# Edits to a helical minibinder against ribosomal protein S7

Target, ribosomal protein S7 from Prototheca zopfii (possibly a single domain): MEHVNQNKINLLEIQQIKNKMNPAVLTLNKFINLIMIDGKKTKAIKLFNDALTLLQKRVQLEMQNEKNKNISKSKDVLHIVFQAISNVTPCLEVRKVRRAGTTYLVPAMVSDTRGRGQGIRWIIEAARERRKNKSLSFAQCLAEELYLAANKQGKAREKRKELHNVALANRAFARYRWW

Starting design, a 75-residue minibinder: DEDDEEEDRGLRQFLKRIIRSFLREVEASAGGDDEARREVRIEIIRAMKDLFPSFSKEEIVEALNEVEQELEEEQ

Folding the sequences together gives this model.
Amino acid sequence: MEHVNQNKINLLEIQQIKNKMNPAVLTLNKFINLIMIDGKKTKAIKLFNDALTLLQKRVQLEMQNEKNKNISKSKDVLHIVFQAISNVTPCLEVRKVRRAGTTYLVPAMVSDTRGRGQGIRWIIEAARERRKNKSLSFAQCLAEELYLAANKQGKAREKRKELHNVALANRAFARYRWW
Amino acid sequence: DEDDEEEDRGLRQFLKRIIRSFLREVEASAGGDDEARREVRIEIIRAMKDLFPSFSKEEIVEALNEVEQELEEEQ
């Protein structure tokens, strides 16, 4: 009895780890693919990794300020990236639907996969817009936008709020959803 | 070629960063269970081969061993 229970616990722990690994890899790959220009995946990986290094340094500087004791000294930077994505992932989407010559803004719940993709796109777009100051690399801009998103701030978070406001304002048209 | 070597170093650094993240999750979830560690090690290698198809299995295993040693030294 106890031997059987221990084996079941080990199998569940292994399955939970596997369940976390696949979504994490898919999310990272999506991020890299959305950064990528002209199929240059290795360059996109380098840019992303450079941004992670800068993000790690940014978080470490904040931890020297003892006011933020919620952040672990050995905190994994990838956990911060996933938190940033989660904080800017929308719950709603809006699509244009044409009926009888009229175009409506139709709100709906968004799938987790589509929502995460939109959140990632907003972070990357915010970083590209920030880079227009010319003195900053893309990696620097991406690190800052990830940091802001992890703290529920920044342009990507604002985009999420704007989308939700539009969706809620148009809730009467939810009945036109076809997808 | 110094540019190619810098890119390879950057890719390997990223590979190790991801491996480290997964291994820390394993330590938090499974503790010292050797069978669980072996099973997850196999899955990490598969996942890293999918994410980094340009790395051989042997290169991924080498990076995994390095990270395991680095984490043990932190304890």
């Amino acid at each position: 009895m106890e031997h059987v229970n221990q084996n079941k616990i080990n199998l569940l722990e292994i399955q939970q780890i596997k369940n976390k690994m696949n979504p994490a890899v898919l999310t990272l790959n999506k991020f890299i693919n959305l950064i990528m220009i002209d199929g240059k995946k290795t360059k996109a990986i380098k840019l992303f990794n450079d941004a992670l290094t800068l993000l790690q340094k940014r978080v470490q500087l904040e931890m020297q300020n003892e006011k933020n004791k919620n952040i672990s000294k050995s905190k994994d930077v990838l956990h911060i990236v996933f938190q940033a994505i989660s904080n800017v992932t929308p719950c709603l989407e809006v699509r244009k639907v044409r009926r009888a010559g009229t175009t409506y803004l139709v709100p709906a719940m968004v799938s987790d996969t589509r929502g995460r993709g939109q959140g990632i796109r907003w972070i990357i777009e915010a970083a590209r817009e920030r880079r227009k100051n010319k003195s900053l690399s893309f990696a620097q801009c991406l690190a800052e936008e990830l940091y802001l998103a992890a703290n529920k701030q920044g342009k990507a978070r604002e985009k999420r709020k704007e989308l939700h406001n539009v969706a809620l304002a148009n809730r009467a048209f939810a009945r036109y959803r076809w997808w | 070629d110094e540019d190619d070597e810098e890119e390879d170093r950057g890719l390997r650094q990223f590979l190790k960063r991801i491996i480290r993240s997964f291994l820390r999750e394993v330590e938090a979830s499974a503790g010292g269970d050797d069978e669980a560690r072996r099973e997850v090690r196999i899955e990490i290698i598969r996942a890293m081969k999918d994410l980094f198809p340009s790395f051989s299995k042997e290169e991924i295993v080498e990076a995994l061993n390095e990270v395991e040693q680095e984490l043990e030294e932190e304890q």

The site is almost entirely helical. Target I14, I17, M21, V25, L28, I45, F48, L52 and L78 offer a hydrophobic surface, interspersed with polar residues such as K18, N49, T53 and D76. Binder helix 1 lays L11, F14, I18 and F22 against this surface, while helix 2 covers the target from I14 to N29.

All structures and effects described here come from a predictive model rather than from measurement, and real binding may differ. Each trial is made on, and compared with, the working design, meaning the best design so far. Edits always refer to the binder.

## 1. G10→A

G10, in helix 1, only grazes target N49. With alanine in its place, computed binding goes up, and the edit is kept.

A10 rests against target K46, as does binder E6 now, while binder L11 loses touch with target T42. The methyl group probably fills a small gap, and alanine also favors a helix more than glycine does.

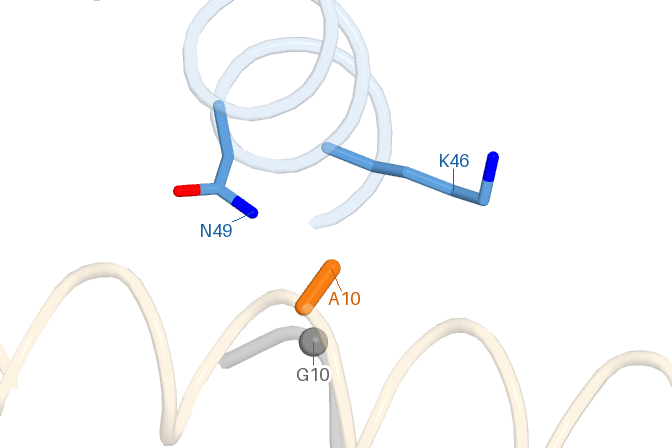
G10→A beside target K46 and N49, with the old residue in gray, the new one in orange and target residues in blue. The close-ups each come from a single predicted structure, whose polar contacts are dashed; the text counts only contacts that most of the models share.

## 2. R17→M

R17, in helix 1, hydrogen-bonds to target N49, T53 and Q56, including the backbone of N49, and lies against L52. Methionine is predicted to be severely damaging, so R17 stays.

The variant cannot be placed on the target with confidence. Methionine is long and flexible but lacks the guanidinium group, which suggests that arginine's hydrogen bonds help anchor the helix.

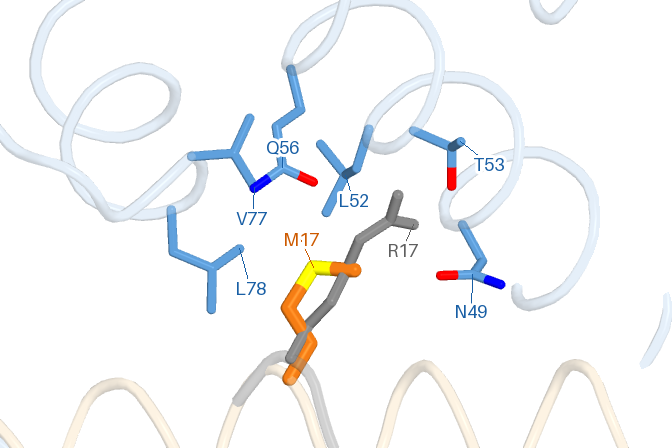
R17→M with target N49, L52, T53, Q56, V77 and L78.

## 3. L51→W

In helix 2, L51 contacts target V25 and N29. The tryptophan variant underperforms in silico and is set aside.

W51 meets target M21, N22 and V25 and hydrogen-bonds to N22, but the binder shifts. Although helix 1 gains some contacts, binder F14 loses target L52, and binder I18 loses target L28 and L78. Accommodating the large ring seems to cost hydrophobic packing elsewhere.

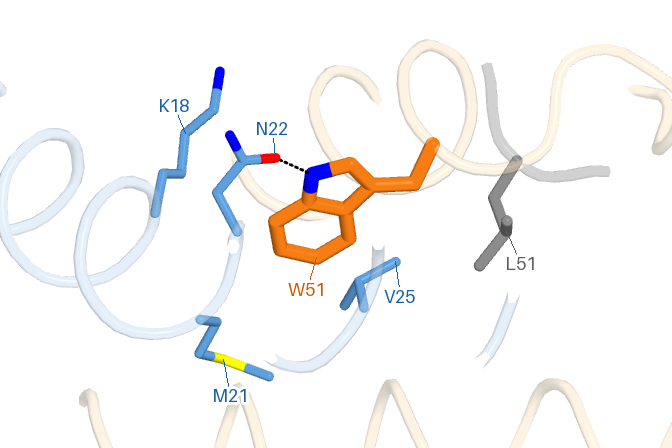
L51→W near target K18, M21, N22 and V25, with the old binder laid onto the new pose.

## 4. A10→N

This edit exchanges the helix 1 alanine next to target K46 for a larger, polar residue. It is predicted to impair binding, and A10 remains.

N10 still touches target K46 but adds no hydrogen bond to the target. Asparagine's low helix propensity and an amide without a partner may account for the loss.

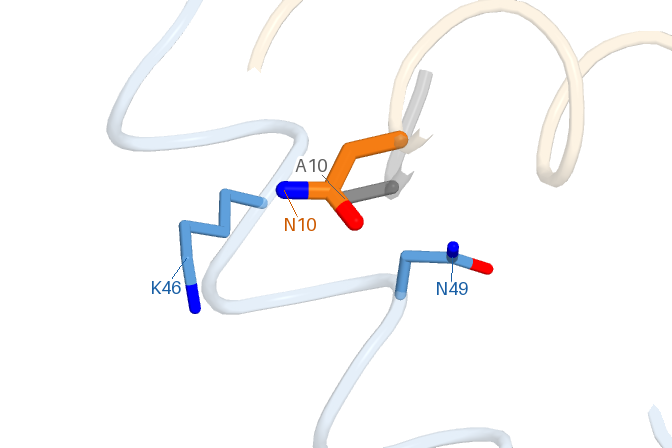
A10→N beside target K46 and N49.

## 5. E7→L and Q13→F

Both residues lie in helix 1, where E7 touches target T42 and Q13 hydrogen-bonds to target N49. Computed binding falls sharply, and neither edit is kept.

L7 contacts target T42 and K46, and F13 leans on N49 without the hydrogen bond. Elsewhere, binder R46 gains a bond to target N22. Losing the polar pairing with N49 is a plausible cause, although the two edits are not separated here.

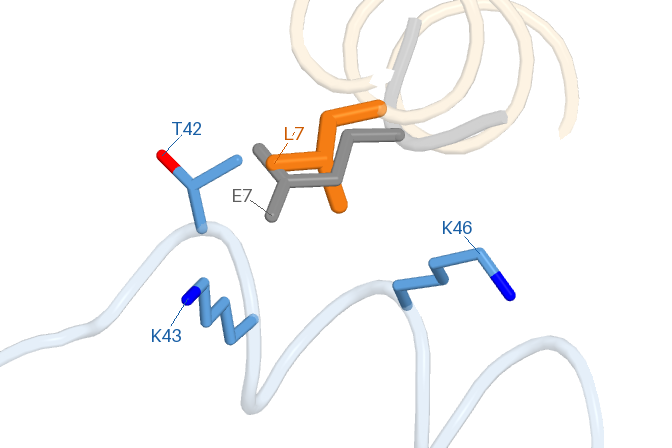
E7→L with target T42, K43 and K46.

## 6. E43→L

E43, in helix 2, lies against target K18 and M21. Leucine here is predicted to be damaging, and the working design is unchanged.

L43 touches the same residues, so the contacts do not explain the result. Removing a negative charge near a lysine is at most a tentative explanation.

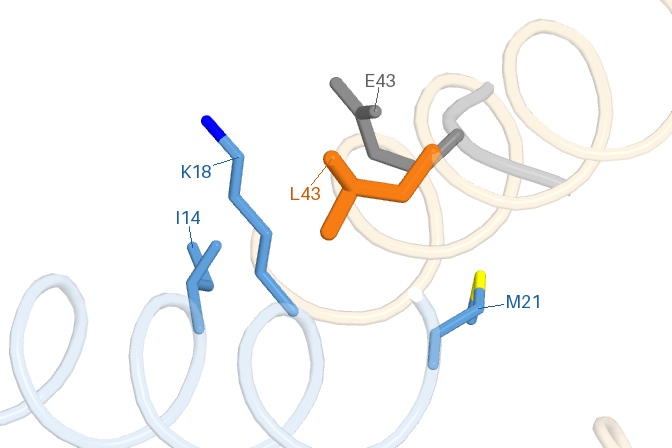
E43→L with target I14, K18 and M21.

## 7. A30→Y and A47→N

A30, in the loop after helix 1, scarcely reaches target E13, and A47, in helix 2, touches target M21. The pair outperforms the working design in silico, and both edits are carried forward.

Y30 spreads over target E13, I14 and I17 and hydrogen-bonds to the backbone of E13 and I14. N47 contacts target M21 and V25 and bonds to N22. Each appears to fill space that alanine leaves empty, but neither can be credited alone.

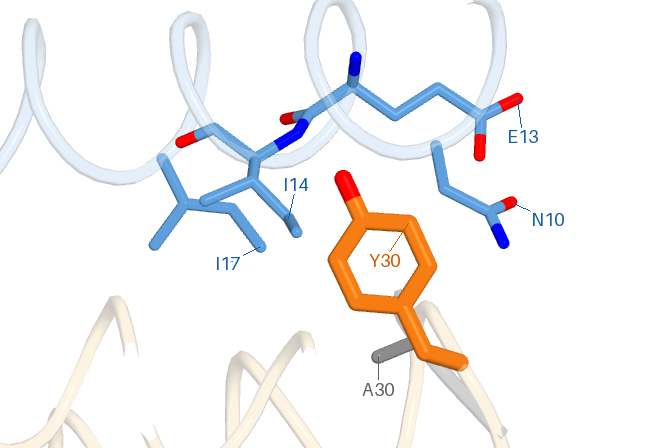
A30→Y with target N10, E13, I14 and I17.

## 8. E6→K and R17→G

In helix 1, E6 touches target K46, while R17 bonds to target N49 and T53 and contacts L52. Together the edits are predicted to impair binding greatly, and both are discarded.

No reliable bound arrangement emerges. Given trial 2, losing arginine may be explanation enough, though glycine could also loosen the helix and K6 could repel target K46.

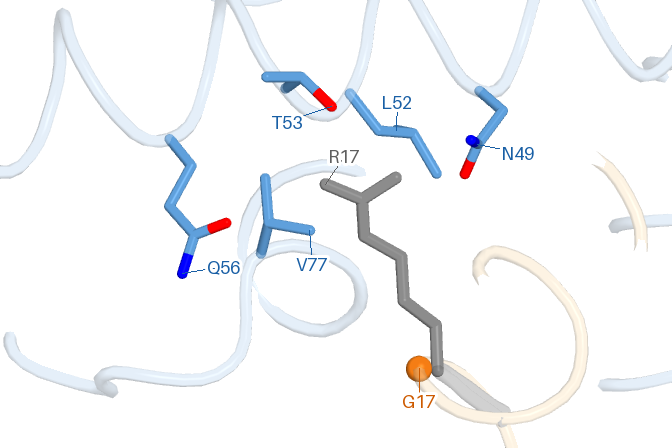
R17→G, laid onto the earlier design's pose, with target N49, L52, T53, Q56 and V77.

## 9. F55→L

F55 sits in the loop after helix 2 and has no consistent contact with the target. Leucine is predicted to be advantageous and joins the working design.

L55 makes no lasting contact either. However, the backbone of binder L51 now hydrogen-bonds to target K41, and binder F52 meets target I45 as binder L11 leaves it. The benefit may be indirect, with the smaller side chain letting the loop settle against the target.

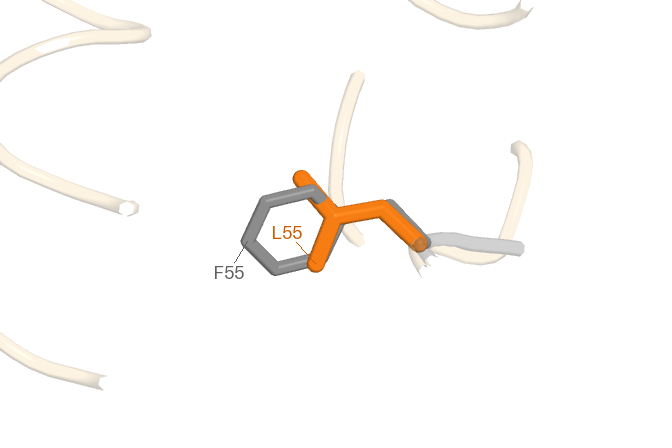
F55→L, with no target residue close enough to be drawn.

## 10. F22→I

The ring of F22, in helix 1, covers target M21, A24 and V25. Isoleucine is predicted to be tolerated, with about the same binding, and the working design retains F22.

I22 reaches only target M21, and binder Y30 loses its bond to the backbone of target E13. Hydrophobic contact with M21 may supply most of what this position contributes.

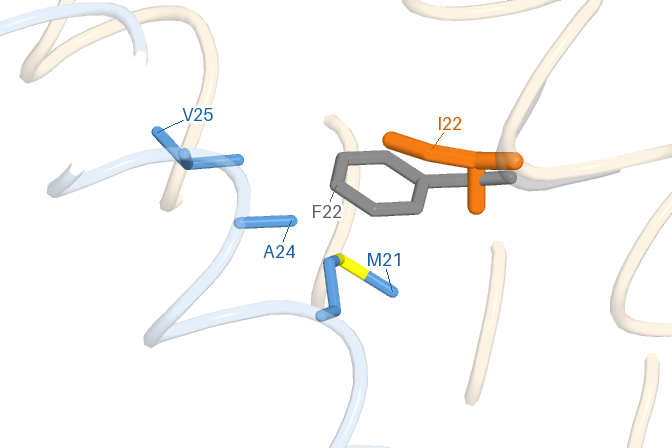
F22→I with target M21, A24 and V25.

## 11. E39→A and E43→A

These glutamates are a turn apart in helix 2. E39 forms a salt bridge with target K18 and touches I14, while E43 contacts target K18 and M21. With both shortened to alanine, computed binding goes far down, so the glutamates stay.

A43 keeps its neighbors, but A39 hardly reaches the target and the salt bridge disappears. The bond from binder L51 to target K41 is also lost, though binder E6 gains a salt bridge with target K46. Loss of charge pairing at K18 is the likeliest cause, but E39→A is not tested alone.

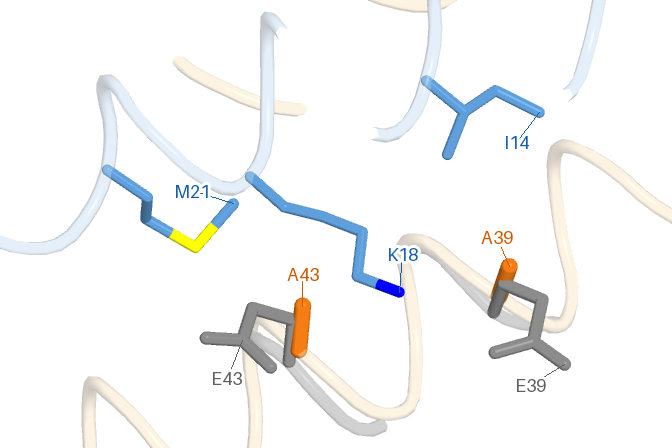
E39→A and E43→A with target I14, K18 and M21.

## 12. A10→G and F22→Y

In helix 1, A10 touches target K46, and F22 covers target M21, A24 and V25. This variant underperforms by a wide margin in silico and is dropped.

Its position on the target is too uncertain to assign contacts. Glycine reverses the helpful edit of trial 1, and tyrosine may push a hydroxyl into a nonpolar patch. Their shares of the loss are unknown.

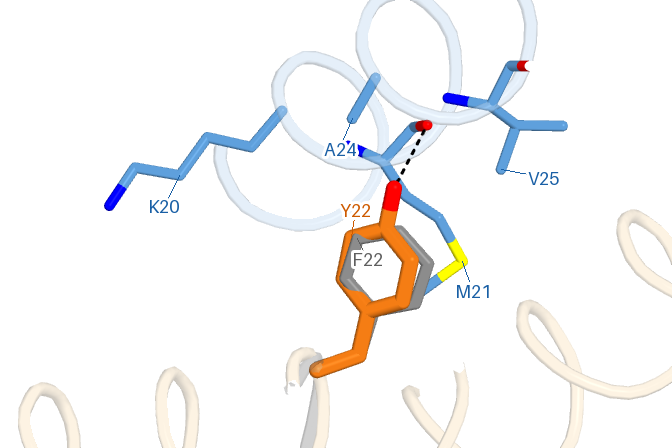
F22→Y with target K20, M21, A24 and V25.

## 13. Q13→N

Q13, in helix 1, lies against target N49 and hydrogen-bonds to it. Asparagine carries the same amide on a chain one methylene shorter. The edit is predicted to be highly damaging, and Q13 is retained.

N13 only brushes target N49. Binder F14 and I18 also lose target L52 and L78, respectively, and binder Y30 loses its bond to target E13. The amide apparently needs glutamine's reach, consistent with trial 5, where the same bond is lost.

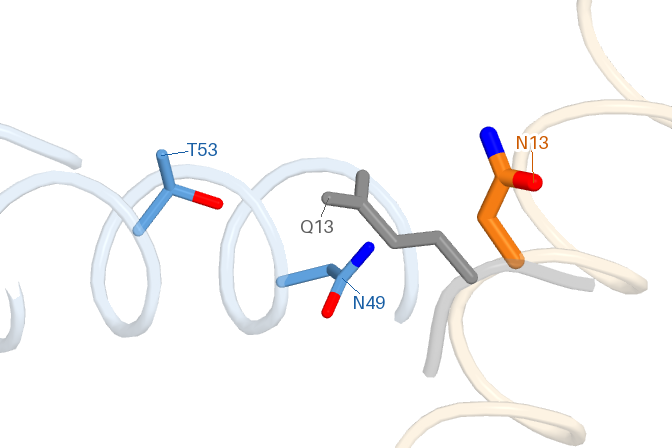
Q13→N with target N49 and T53.

## 14. E6→W

E6, near the start of helix 1, rests against target K46. Tryptophan lowers computed binding steeply and is not adopted.

W6 still touches K46. Binder L11 regains target I45, while binder Y30 loses its bond to target E13. These modest changes do not explain so large a drop, though an acidic residue may suit the neighboring lysine better than a bulky ring does.

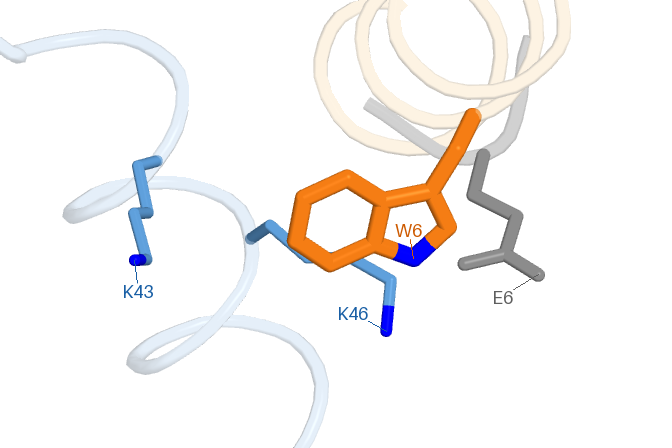
E6→W with target K43 and K46.

## 15. S54→M

S54, in the loop after helix 2, makes no stable contact with the target. Methionine is predicted to improve binding, and the edit is kept.

M54 lies against target K41, and binder L11 again touches target I45. The flexible, nonpolar side chain probably makes use of the hydrocarbon stretch of the lysine.

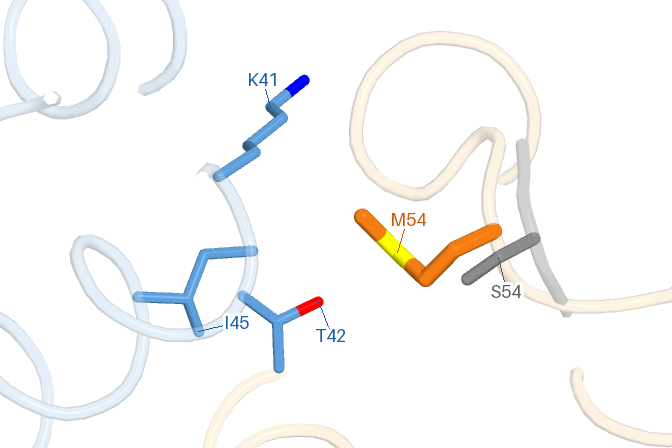
S54→M with target K41, T42 and I45.

## 16. E43→S

E43 of helix 2 still contacts target K18 and M21. With serine, computed binding is essentially unchanged, and the working design keeps E43.

S43 touches only target M21. Binder E25 gains a hydrogen bond to target H79, and binder Y30 loses packing against target E13. The charge at position 43 therefore seems dispensable while E39 is present. Leucine's penalty in trial 6 may instead reflect its nonpolar bulk, and suspicion in trial 11 falls more on E39.

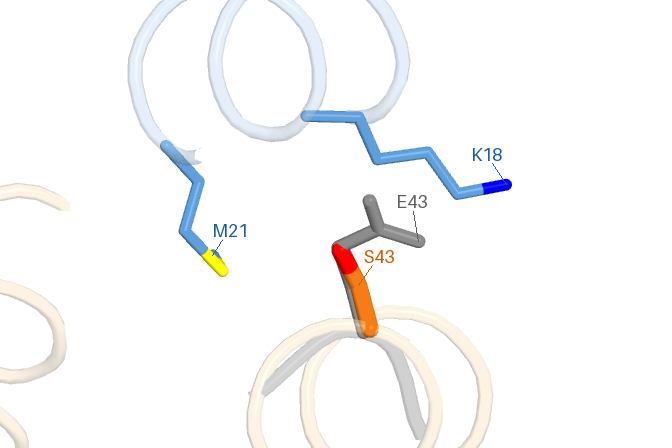
E43→S with target K18 and M21.

## The final design and what the target wants

The best design combines G10→A, A30→Y, A47→N, S54→M and F55→L. It far outperforms the starting design in silico, and its interface is predicted with confidence.

Final sequence: DEDDEEEDRALRQFLKRIIRSFLREVEASYGGDDEARREVRIEIIRNMKDLFPMLSKEEIVEALNEVEQELEEEQ

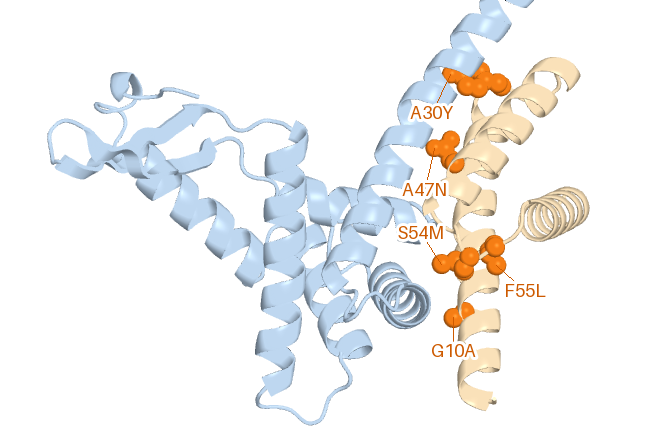
The final complex, with the target in pale blue, the binder in pale orange and side chains that differ from the start as orange spheres.

The predictions favor a hydrophobic binder face held in place by long polar side chains. Binder L11, F14 and I18 cover target I45, F48, L52, L28 and L78, while position 22 accepts phenylalanine or isoleucine against target M21. The clearest polar requirements are binder Q13, reaching target N49, and binder R17, bonding to target N49, T53 and Q56. Glutamates at binder positions 6 and 39 appear to suit target K46 and K18, whereas position 43 accepts glutamate or serine.

Around this core, the predictions favor alanine at binder position 10, the combination of Y30 and N47 along the target from E13 to V25, and methionine at 54 against target K41. Leucine at 55 seems to help indirectly. They argue against replacing R17, shortening Q13, or removing E39 and E43 together. They also disfavor glycine or asparagine at position 10, leucine at 43, and tryptophan at 6 or 51, showing that a bulkier side chain can touch the target and still lower computed binding.